The target was a Ppx/GppA phosphatase domain-containing protein from Comamonadaceae: MHDAIHQSYAAVRRQEPPVTPMVLLHIGEDRTCVAAGRGVEPDQVLILEIGSTRTSNDFFRHNPPSPLEIENAIMVVEDEVTRAREITVGPASLYSTDELVYEIAKMAGCSEDLAVTLTIEQLEKLFDQLAARSEGRPSSQVDIPDDPKFAATLLILREFMHHLQFDDIKFRRKSEPTGNPANDSHRPV

The starting binder was a nanobody (VHH) of 118 residues: QVQLVETGGGLVQAGGSLRLSCATSGFTFSTRNMGWYRQAPGKERELVASISPDGSTDYADSVKGRFTISRDNAKNTISLEMNSLKPDDTAVYYCNIPRLVGRRDRNWGQGTQVTVSS

Modelled complex:
Amino acid sequence: MHDAIHQSYAAVRRQEPPVTPMVLLHIGEDRTCVAAGRGVEPDQVLILEIGSTRTSNDFFRHNPPSPLEIENAIMVVEDEVTRAREITVGPASLYSTDELVYEIAKMAGCSEDLAVTLTIEQLEKLFDQLAARSEGRPSSQVDIPDDPKFAATLLILREFMHHLQFDDIKFRRKSEPTGNPANDSHRPV
Amino acid sequence: QVQLVETGGGLVQAGGSLRLSCATSGFTFSTRNMGWYRQAPGKERELVASISPDGSTDYADSVKGRFTISRDNAKNTISLEMNSLKPDDTAVYYCNIPRLVGRRDRNWGQGTQVTVSS
Repeated sequence: MHDAIHQSYAAVRRQEPPVTPMVLLHIGEDRTCVAAGRGVEPDQVLILEIGSTRTSNDFFRHNPPSPLEIENAIMVVEDEVTRAREITVGPASLYSTDELVYEIAKMAGCSEDLAVTLTIEQLEKLFDQLAARSEGRPSSQVDIPDDPKFAATLLILREFMHHLQFDDIKFRRKSEPTGNPANDSHRPV
Repeated sequence: QVQLVETGGGLVQAGGSLRLSCATSGFTFSTRNMGWYRQAPGKERELVASISPDGSTDYADSVKGRFTISRDNAKNTISLEMNSLKPDDTAVYYCNIPRLVGRRDRNWGQGTQVTVSS
């Protein structure tokens, strides 16, 4: 976790020169990692005890999750994400290299570019689809995956951006395509 | 400003009943989902019952069949009828607007204490 977050932070910094403070969010399966810094390495790293698998396993008993299950997950997730206020002071740009963040951006209508930006408004609109599905109402515009890990990641991202007051999150790939793409397979984060 | 005032708690023997009430103001009550939460000592606050504007309800497994949530849109109130109370139901009970459907932070009232003696 700690070494992986430093590598992801460095990968984003190679694409985004350190002229502004940066926060990197990694929503892992069992833990979520927040790295904040002004330079080429994080100044601080915080581990949150929430994740796509942990949160879905702890709270989601039904598919789709019930409204009560989602709300109780929110109660735990918001307590954890607000711990990150201690390392995310002042204006900063929020980034992630997570595949699931990229998938959320695609479902929210972002382009399929190598670099995408997901706004809080787009995220909330997608979260409304999860809420409607949990209440038994059909989605009329966007189908979200019925994967509980997707739902948990969406929930964690929503609470993080809301409580830490980020208007958007920028997705960047951990490694860019090289000048020799025939030899490169996709390298997951 | 949103105000939520919980009443109706008390001390009751196991197997007993209580009826909680929540008076609300500062928002358009009739269009909002509402919920009852509880927090036992040393535990996280949890949603135990919710009710939609159209009257649809949802309950935690631990209270299903024993608790009934209801709403009165004319009085801007919700209620929780609690029957067959168990010592495990001992908690401070709160009402609020679930964040599932709201975009704002929740402001918690003082709650109402329910104590179930064995």

The site was a largely helical, acid-rich surface formed by target residues Ser66 to Asp79, Glu124 to Glu135 and Arg158 to His163. The nanobody met it with its CDR loops and one face of its framework, where Tyr37, Arg45, Leu47 and Trp108 lay against a patch comprising the target's Leu68, Glu71 and Met75. Residues are numbered sequentially along each chain, not by an antibody scheme.

All structures and binding effects described here were computed, not measured. Each mutant was compared with the reference, the best design up to that point, which at first was the starting nanobody.

## Mutant 1: R103P

The replacement R103P, in CDR3, gave a much lower predicted affinity. Arg103 had lain against the target's Glu124 and formed salt bridges with it and Asp128, whereas proline touched only the target's His162. The binder's Leu100 also lost its backbone hydrogen bond to target Glu71. Proline cannot donate hydrogen bonds and restricts the backbone, so it probably both removed polar contacts and disturbed the loop.

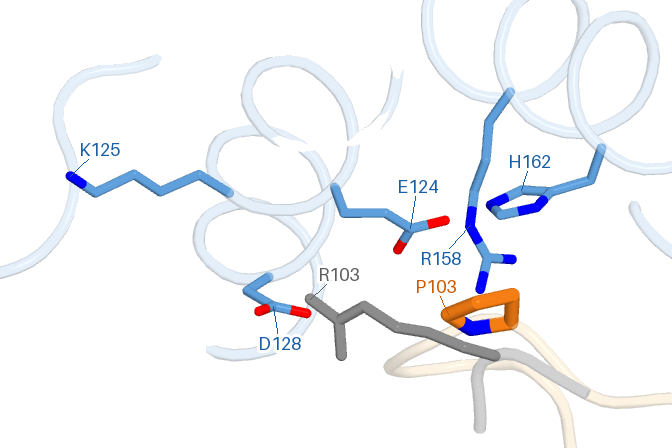
R103P near target Glu124, Asp128 and His162, with the old side chain in gray, the new one in orange and target residues in blue. Only one of the repeated predictions is pictured each time, with dashes for its possible hydrogen bonds; a bond that most other predictions lack is treated as absent in the text.

## Mutant 2: R99K

Predicted affinity was lower with R99K, also in CDR3. Arg99 had formed salt bridges with the target's Glu124 and Glu159 and rested against Ile74, Glu159 and His162. Lysine kept the Glu159 bridge and found target Glu78 and His163, but no longer reached Glu124 or His162. The binder's Leu100 and Gly102 lost backbone hydrogen bonds to the target as well. Positive charge alone was apparently insufficient; the longer reach and broad guanidinium group of arginine may have helped seat the whole loop.

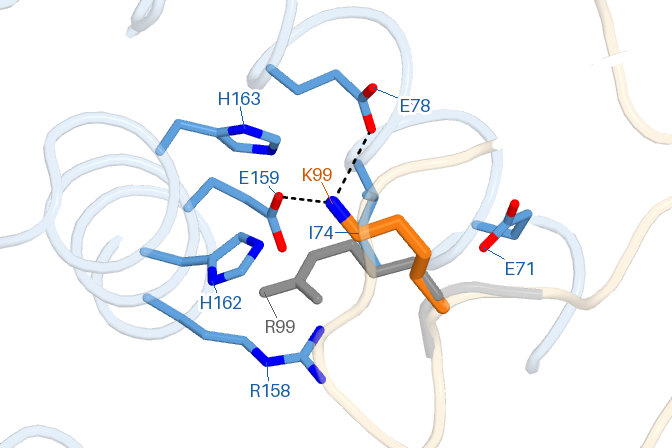
R99K with target Glu78, Glu159, His162 and His163.

## Mutant 3: R104Q

R104Q left predicted affinity essentially unchanged. This CDR3 side chain only grazed the target's His162, whether arginine or glutamine, so its charge seemed to contribute little despite the acidity of the site. The reference was retained.

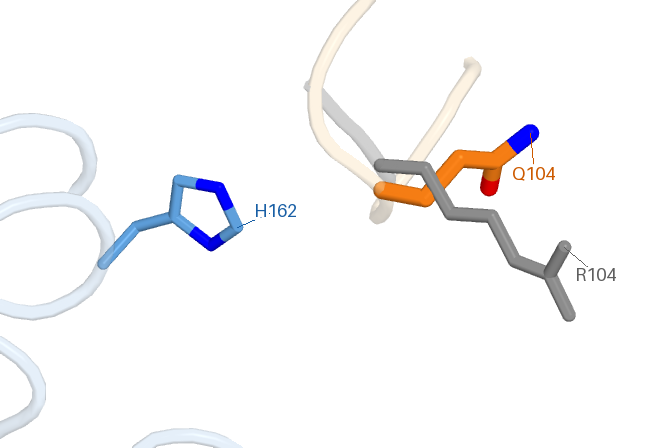
R104Q beside target His162.

## Mutant 4: R106N

With R106N, predicted affinity fell sharply. Arg106, in CDR3, had formed salt bridges with the target's Glu71 and Glu78, and the shorter, neutral asparagine made no lasting contact with the target. The binder's Arg99 picked up a bridge to Glu78, but this evidently did not compensate. These glutamates appeared to need a long, positively charged partner at position 106.

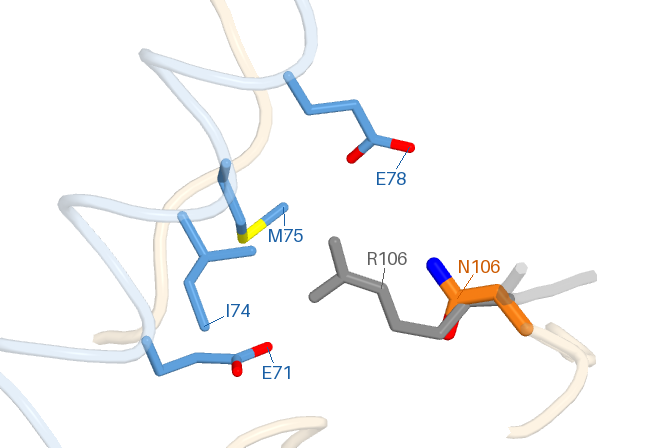
R106N with target Glu71, Ile74, Met75 and Glu78.

## Mutant 5: R99F

The R99F mutant had a far lower predicted affinity. Phenylalanine could not reproduce the salt bridges to target Glu124 and Glu159, and settled instead against Pro67, Ile70, Glu71, Ala131 and Glu135. The nanobody shifted on the target, and its Leu100 lost contact with target Pro67 and Ile70, along with the backbone hydrogen bond to Glu71. The ring seemed to have abandoned an acidic region and displaced its neighbour from a more hydrophobic one.

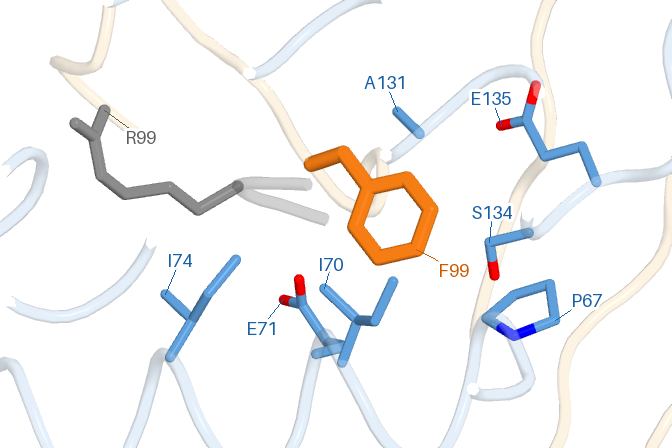
R99F with target Pro67, Ile70, Glu71, Ala131 and Glu135.

## Mutant 6: R104F

R104F made no appreciable difference to predicted affinity and was not kept. Like arginine and glutamine, phenylalanine merely brushed the target's His162. Such tolerance of charged, polar and aromatic side chains suggested a position at the margin of the interface.

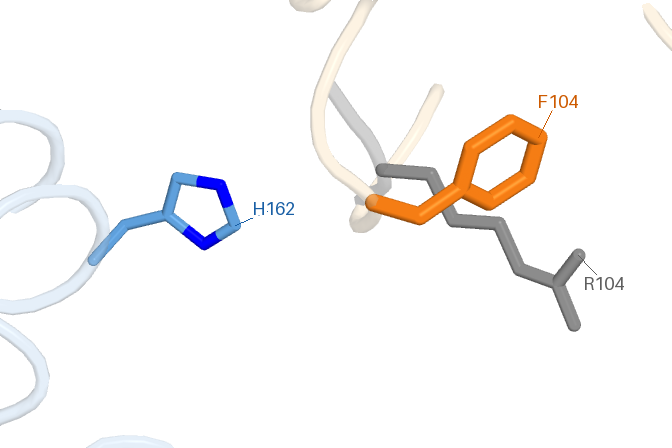
R104F beside target His162.

## Mutant 7: R103F

Replacing Arg103 with phenylalanine (R103F) lowered predicted affinity. The ring lay against the target's Ile120, Glu124, Arg158 and His162, but the salt bridges to Glu124 and Asp128 were gone. As with proline, the binder's Leu100 lost its backbone hydrogen bond to target Glu71. Broader nonpolar contact was probably a poor exchange for polar bonding in such charged surroundings.

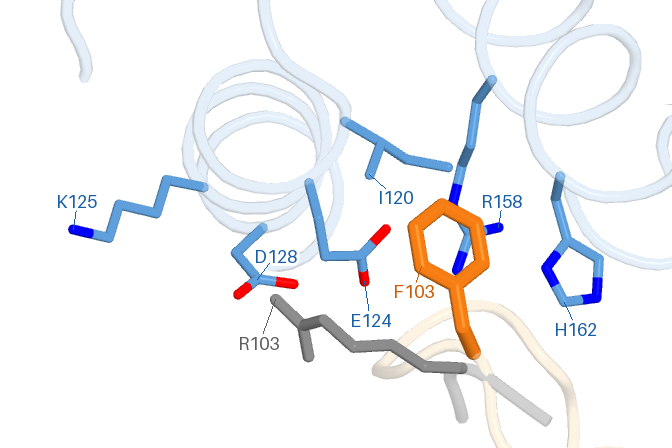
R103F with target Ile120, Glu124, Asp128, Arg158 and His162.

## Mutant 8: R103N

For R103N, predicted affinity was about the same as that of the reference, which stayed in place. Asparagine gave up the salt bridges but formed hydrogen bonds with the target's Glu124 and His162, while the binder's Arg99 gained polar contacts with target Glu78 and His163. A charge at position 103 was therefore dispensable. What arginine and asparagine shared, and proline and phenylalanine lacked, was a side chain able to donate a hydrogen bond to Glu124, and this may have been the real requirement.

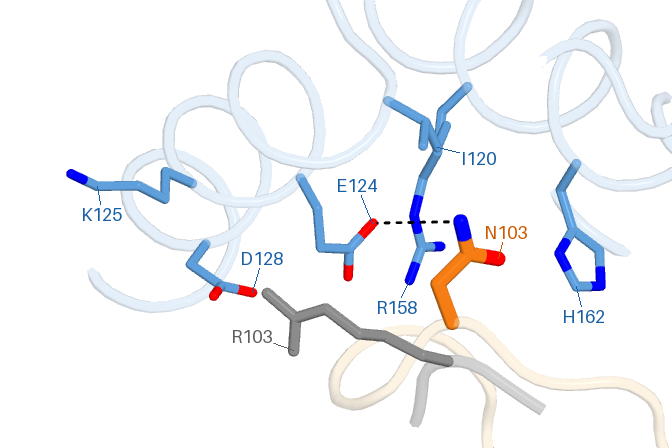
R103N with target Glu124, Asp128, Arg158 and His162.

## Mutant 9: P98H

P98H, in CDR3, reduced predicted affinity. Proline had rested against the target's Glu71; histidine did so too, and also touched target Pro67 and hydrogen-bonded to its backbone. Elsewhere, framework residues Arg45 and Ala60 lost their contacts with target Met75 and Leu68, respectively. The local gains did not account for the result, but the rigidity of proline may have helped hold the loop in a shape that let the framework sit closely.

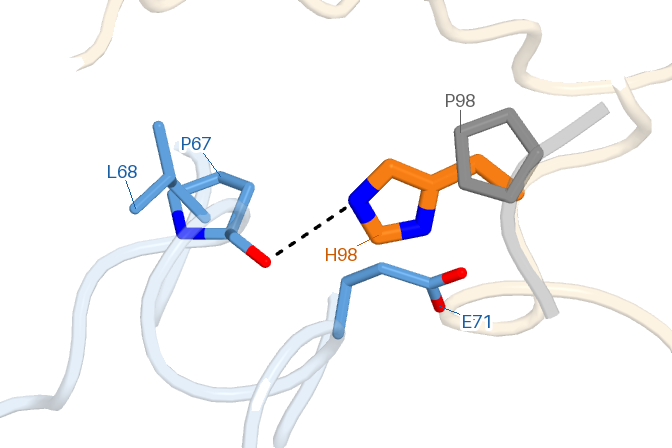
P98H with target Pro67, Leu68 and Glu71.

## Mutant 10: D58E

Predicted affinity was higher with D58E, in CDR2. Aspartate had formed a hydrogen bond to the backbone of the target's Leu68. Glutamate preserved it, added a hydrogen bond to target Ser66 and lay against Leu68, although the binder's Ala60 lost touch with that leucine. The extra methylene group probably supplied useful reach without altering the charge. This mutant became the reference.

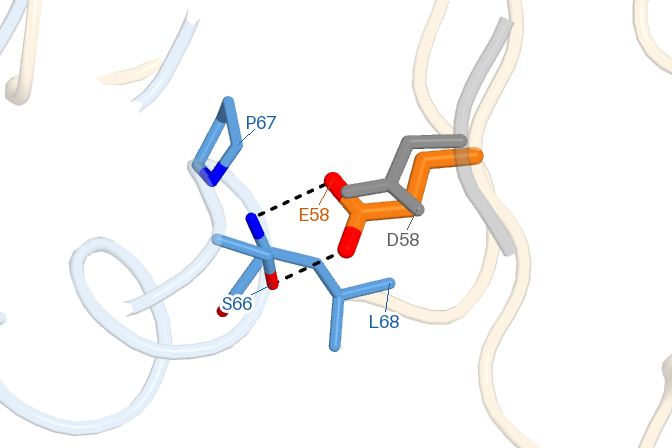
D58E with target Ser66, Pro67 and Leu68.

## Mutant 11: L100F

Adding L100F, in CDR3, raised predicted affinity further. Leucine had occupied a hydrophobic patch formed by the target's Pro67, Ile70, Phe127 and Ala131. Phenylalanine kept Pro67, Ala131 and the backbone hydrogen bond to Glu71, and extended to Glu135, but lost contact with Ile70 and Phe127. A broad, flat ring may have covered this surface better, though the exchange of contacts did not by itself explain the gain. D58E/L100F was carried forward.

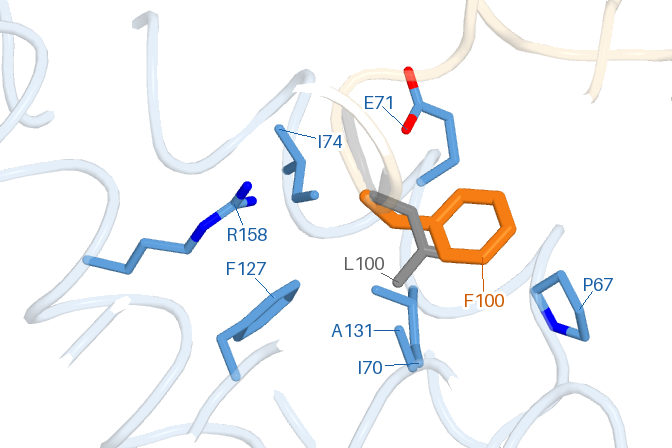
L100F with target Pro67, Ile70, Glu71, Phe127 and Ala131.

## Mutant 12: G102Y

The CDR3 replacement G102Y gave a higher predicted affinity. Both glycine and tyrosine formed a backbone hydrogen bond with the target's Arg158, and the new ring added no contact with the target. The binder's Phe100, however, now touched target Phe127. The benefit may thus have been indirect, with a residue less flexible than glycine steadying the loop. The reference became D58E/L100F/G102Y.

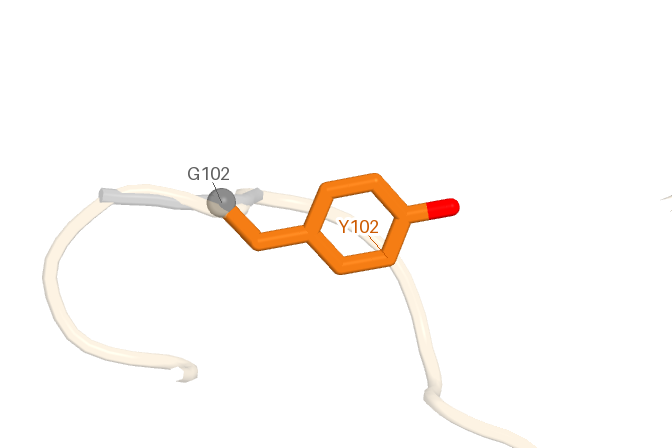
G102Y, with no target residue near enough to be drawn.

## Mutant 13: R99L

A large drop in predicted affinity followed R99L. Leucine lost the salt bridges to target Glu124 and Glu159 and moved against Pro67, Ile70, Glu71 and Ala131. The binder's Phe100 was in turn parted from target Pro67 and Ile70 and lost its backbone hydrogen bond to Glu71. The resemblance to R99F suggested that a hydrophobic side chain at position 99, aromatic or not, competed with residue 100 for the same patch.

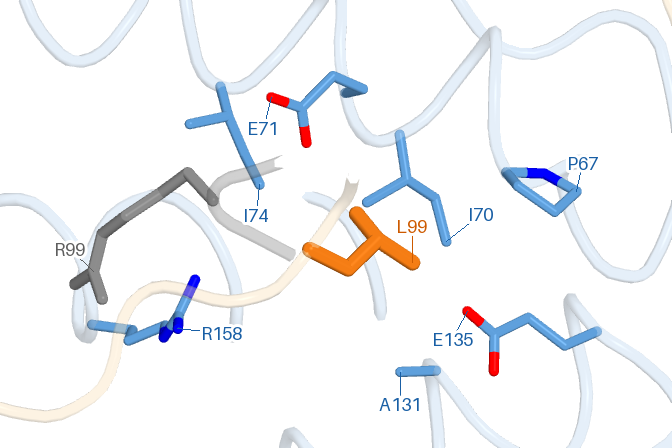
R99L with target Pro67, Ile70, Glu71 and Ala131.

## Mutant 14: N33H

N33H, in CDR1, was neutral for predicted affinity. Histidine took over the hydrogen bond that asparagine had made to the target's Glu135, while the binder's Phe100 lost contact with target Phe127. Either polar side chain appeared adequate, and Asn33 was retained.

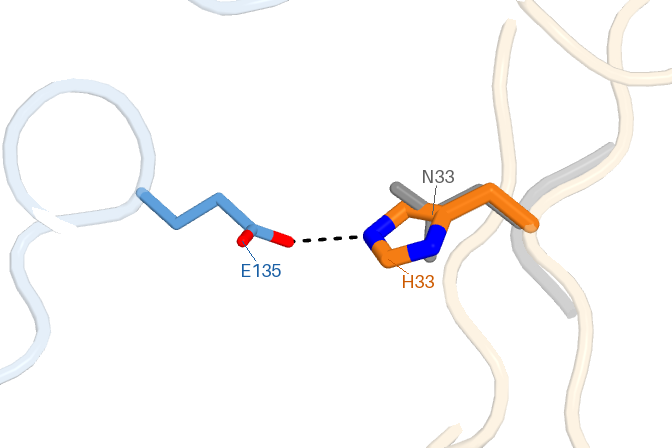
N33H beside target Glu135.

## Mutant 15: F100Y

Predicted affinity held roughly steady with F100Y. Like phenylalanine in the reference, tyrosine lay against the target's Pro67, Ile70, Ala131 and Glu135. It added a hydrogen bond to Glu135 but no longer touched Phe127. The new bond may have been offset by that loss or by the cost of taking a hydroxyl group out of water, and Phe100 was kept.

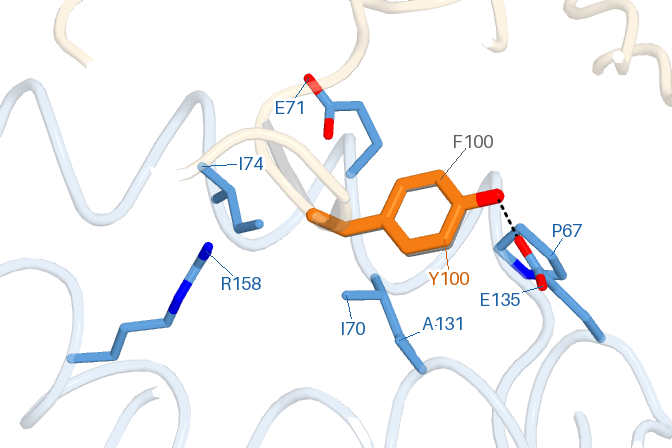
F100Y with target Pro67, Ile70, Ala131 and Glu135.

## The final design

The best design carried D58E/L100F/G102Y. Its interface was modelled with confidence, and its predicted affinity was much higher than that of the starting nanobody.

Its sequence was: QVQLVETGGGLVQAGGSLRLSCATSGFTFSTRNMGWYRQAPGKERELVASISPDGSTEYADSVKGRFTISRDNAKNTISLEMNSLKPDDTAVYYCNIPRFVYRRDRNWGQGTQVTVSS

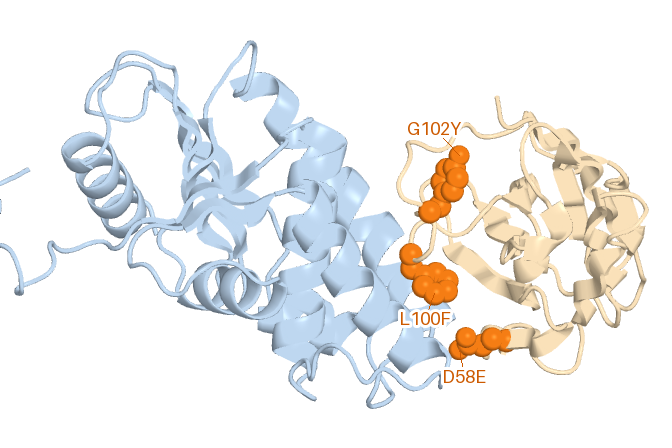
The final complex, with the target in pale blue, the binder in pale orange and the side chains changed by D58E/L100F/G102Y as orange spheres.

For this target, the predictions favored a CDR3 that matched each part of the surface with a different chemistry. Arginine was preferred at binder position 99, facing target Glu124 and Glu159, and at 106, facing Glu71 and Glu78. Position 100 did best with an aromatic ring over the target's Pro67, Ile70 and Ala131, and position 103 with a hydrogen-bond donor, arginine or asparagine, for Glu124. Proline at 98 and tyrosine at 102 were also favored, possibly for their effects on loop shape.

Outside CDR3, glutamate at binder position 58 suited the target's Ser66 and Leu68, and either asparagine or histidine at 33 satisfied Glu135. The framework contacts around target Glu71 and Met75 were present in the final design but were never tested by replacement, while binder position 104 accepted every side chain tried. The predictions weighed against hydrophobic residues or even lysine at 99, proline or phenylalanine at 103, histidine at 98, and trading the long, charged arginine at 106 for a short, neutral residue.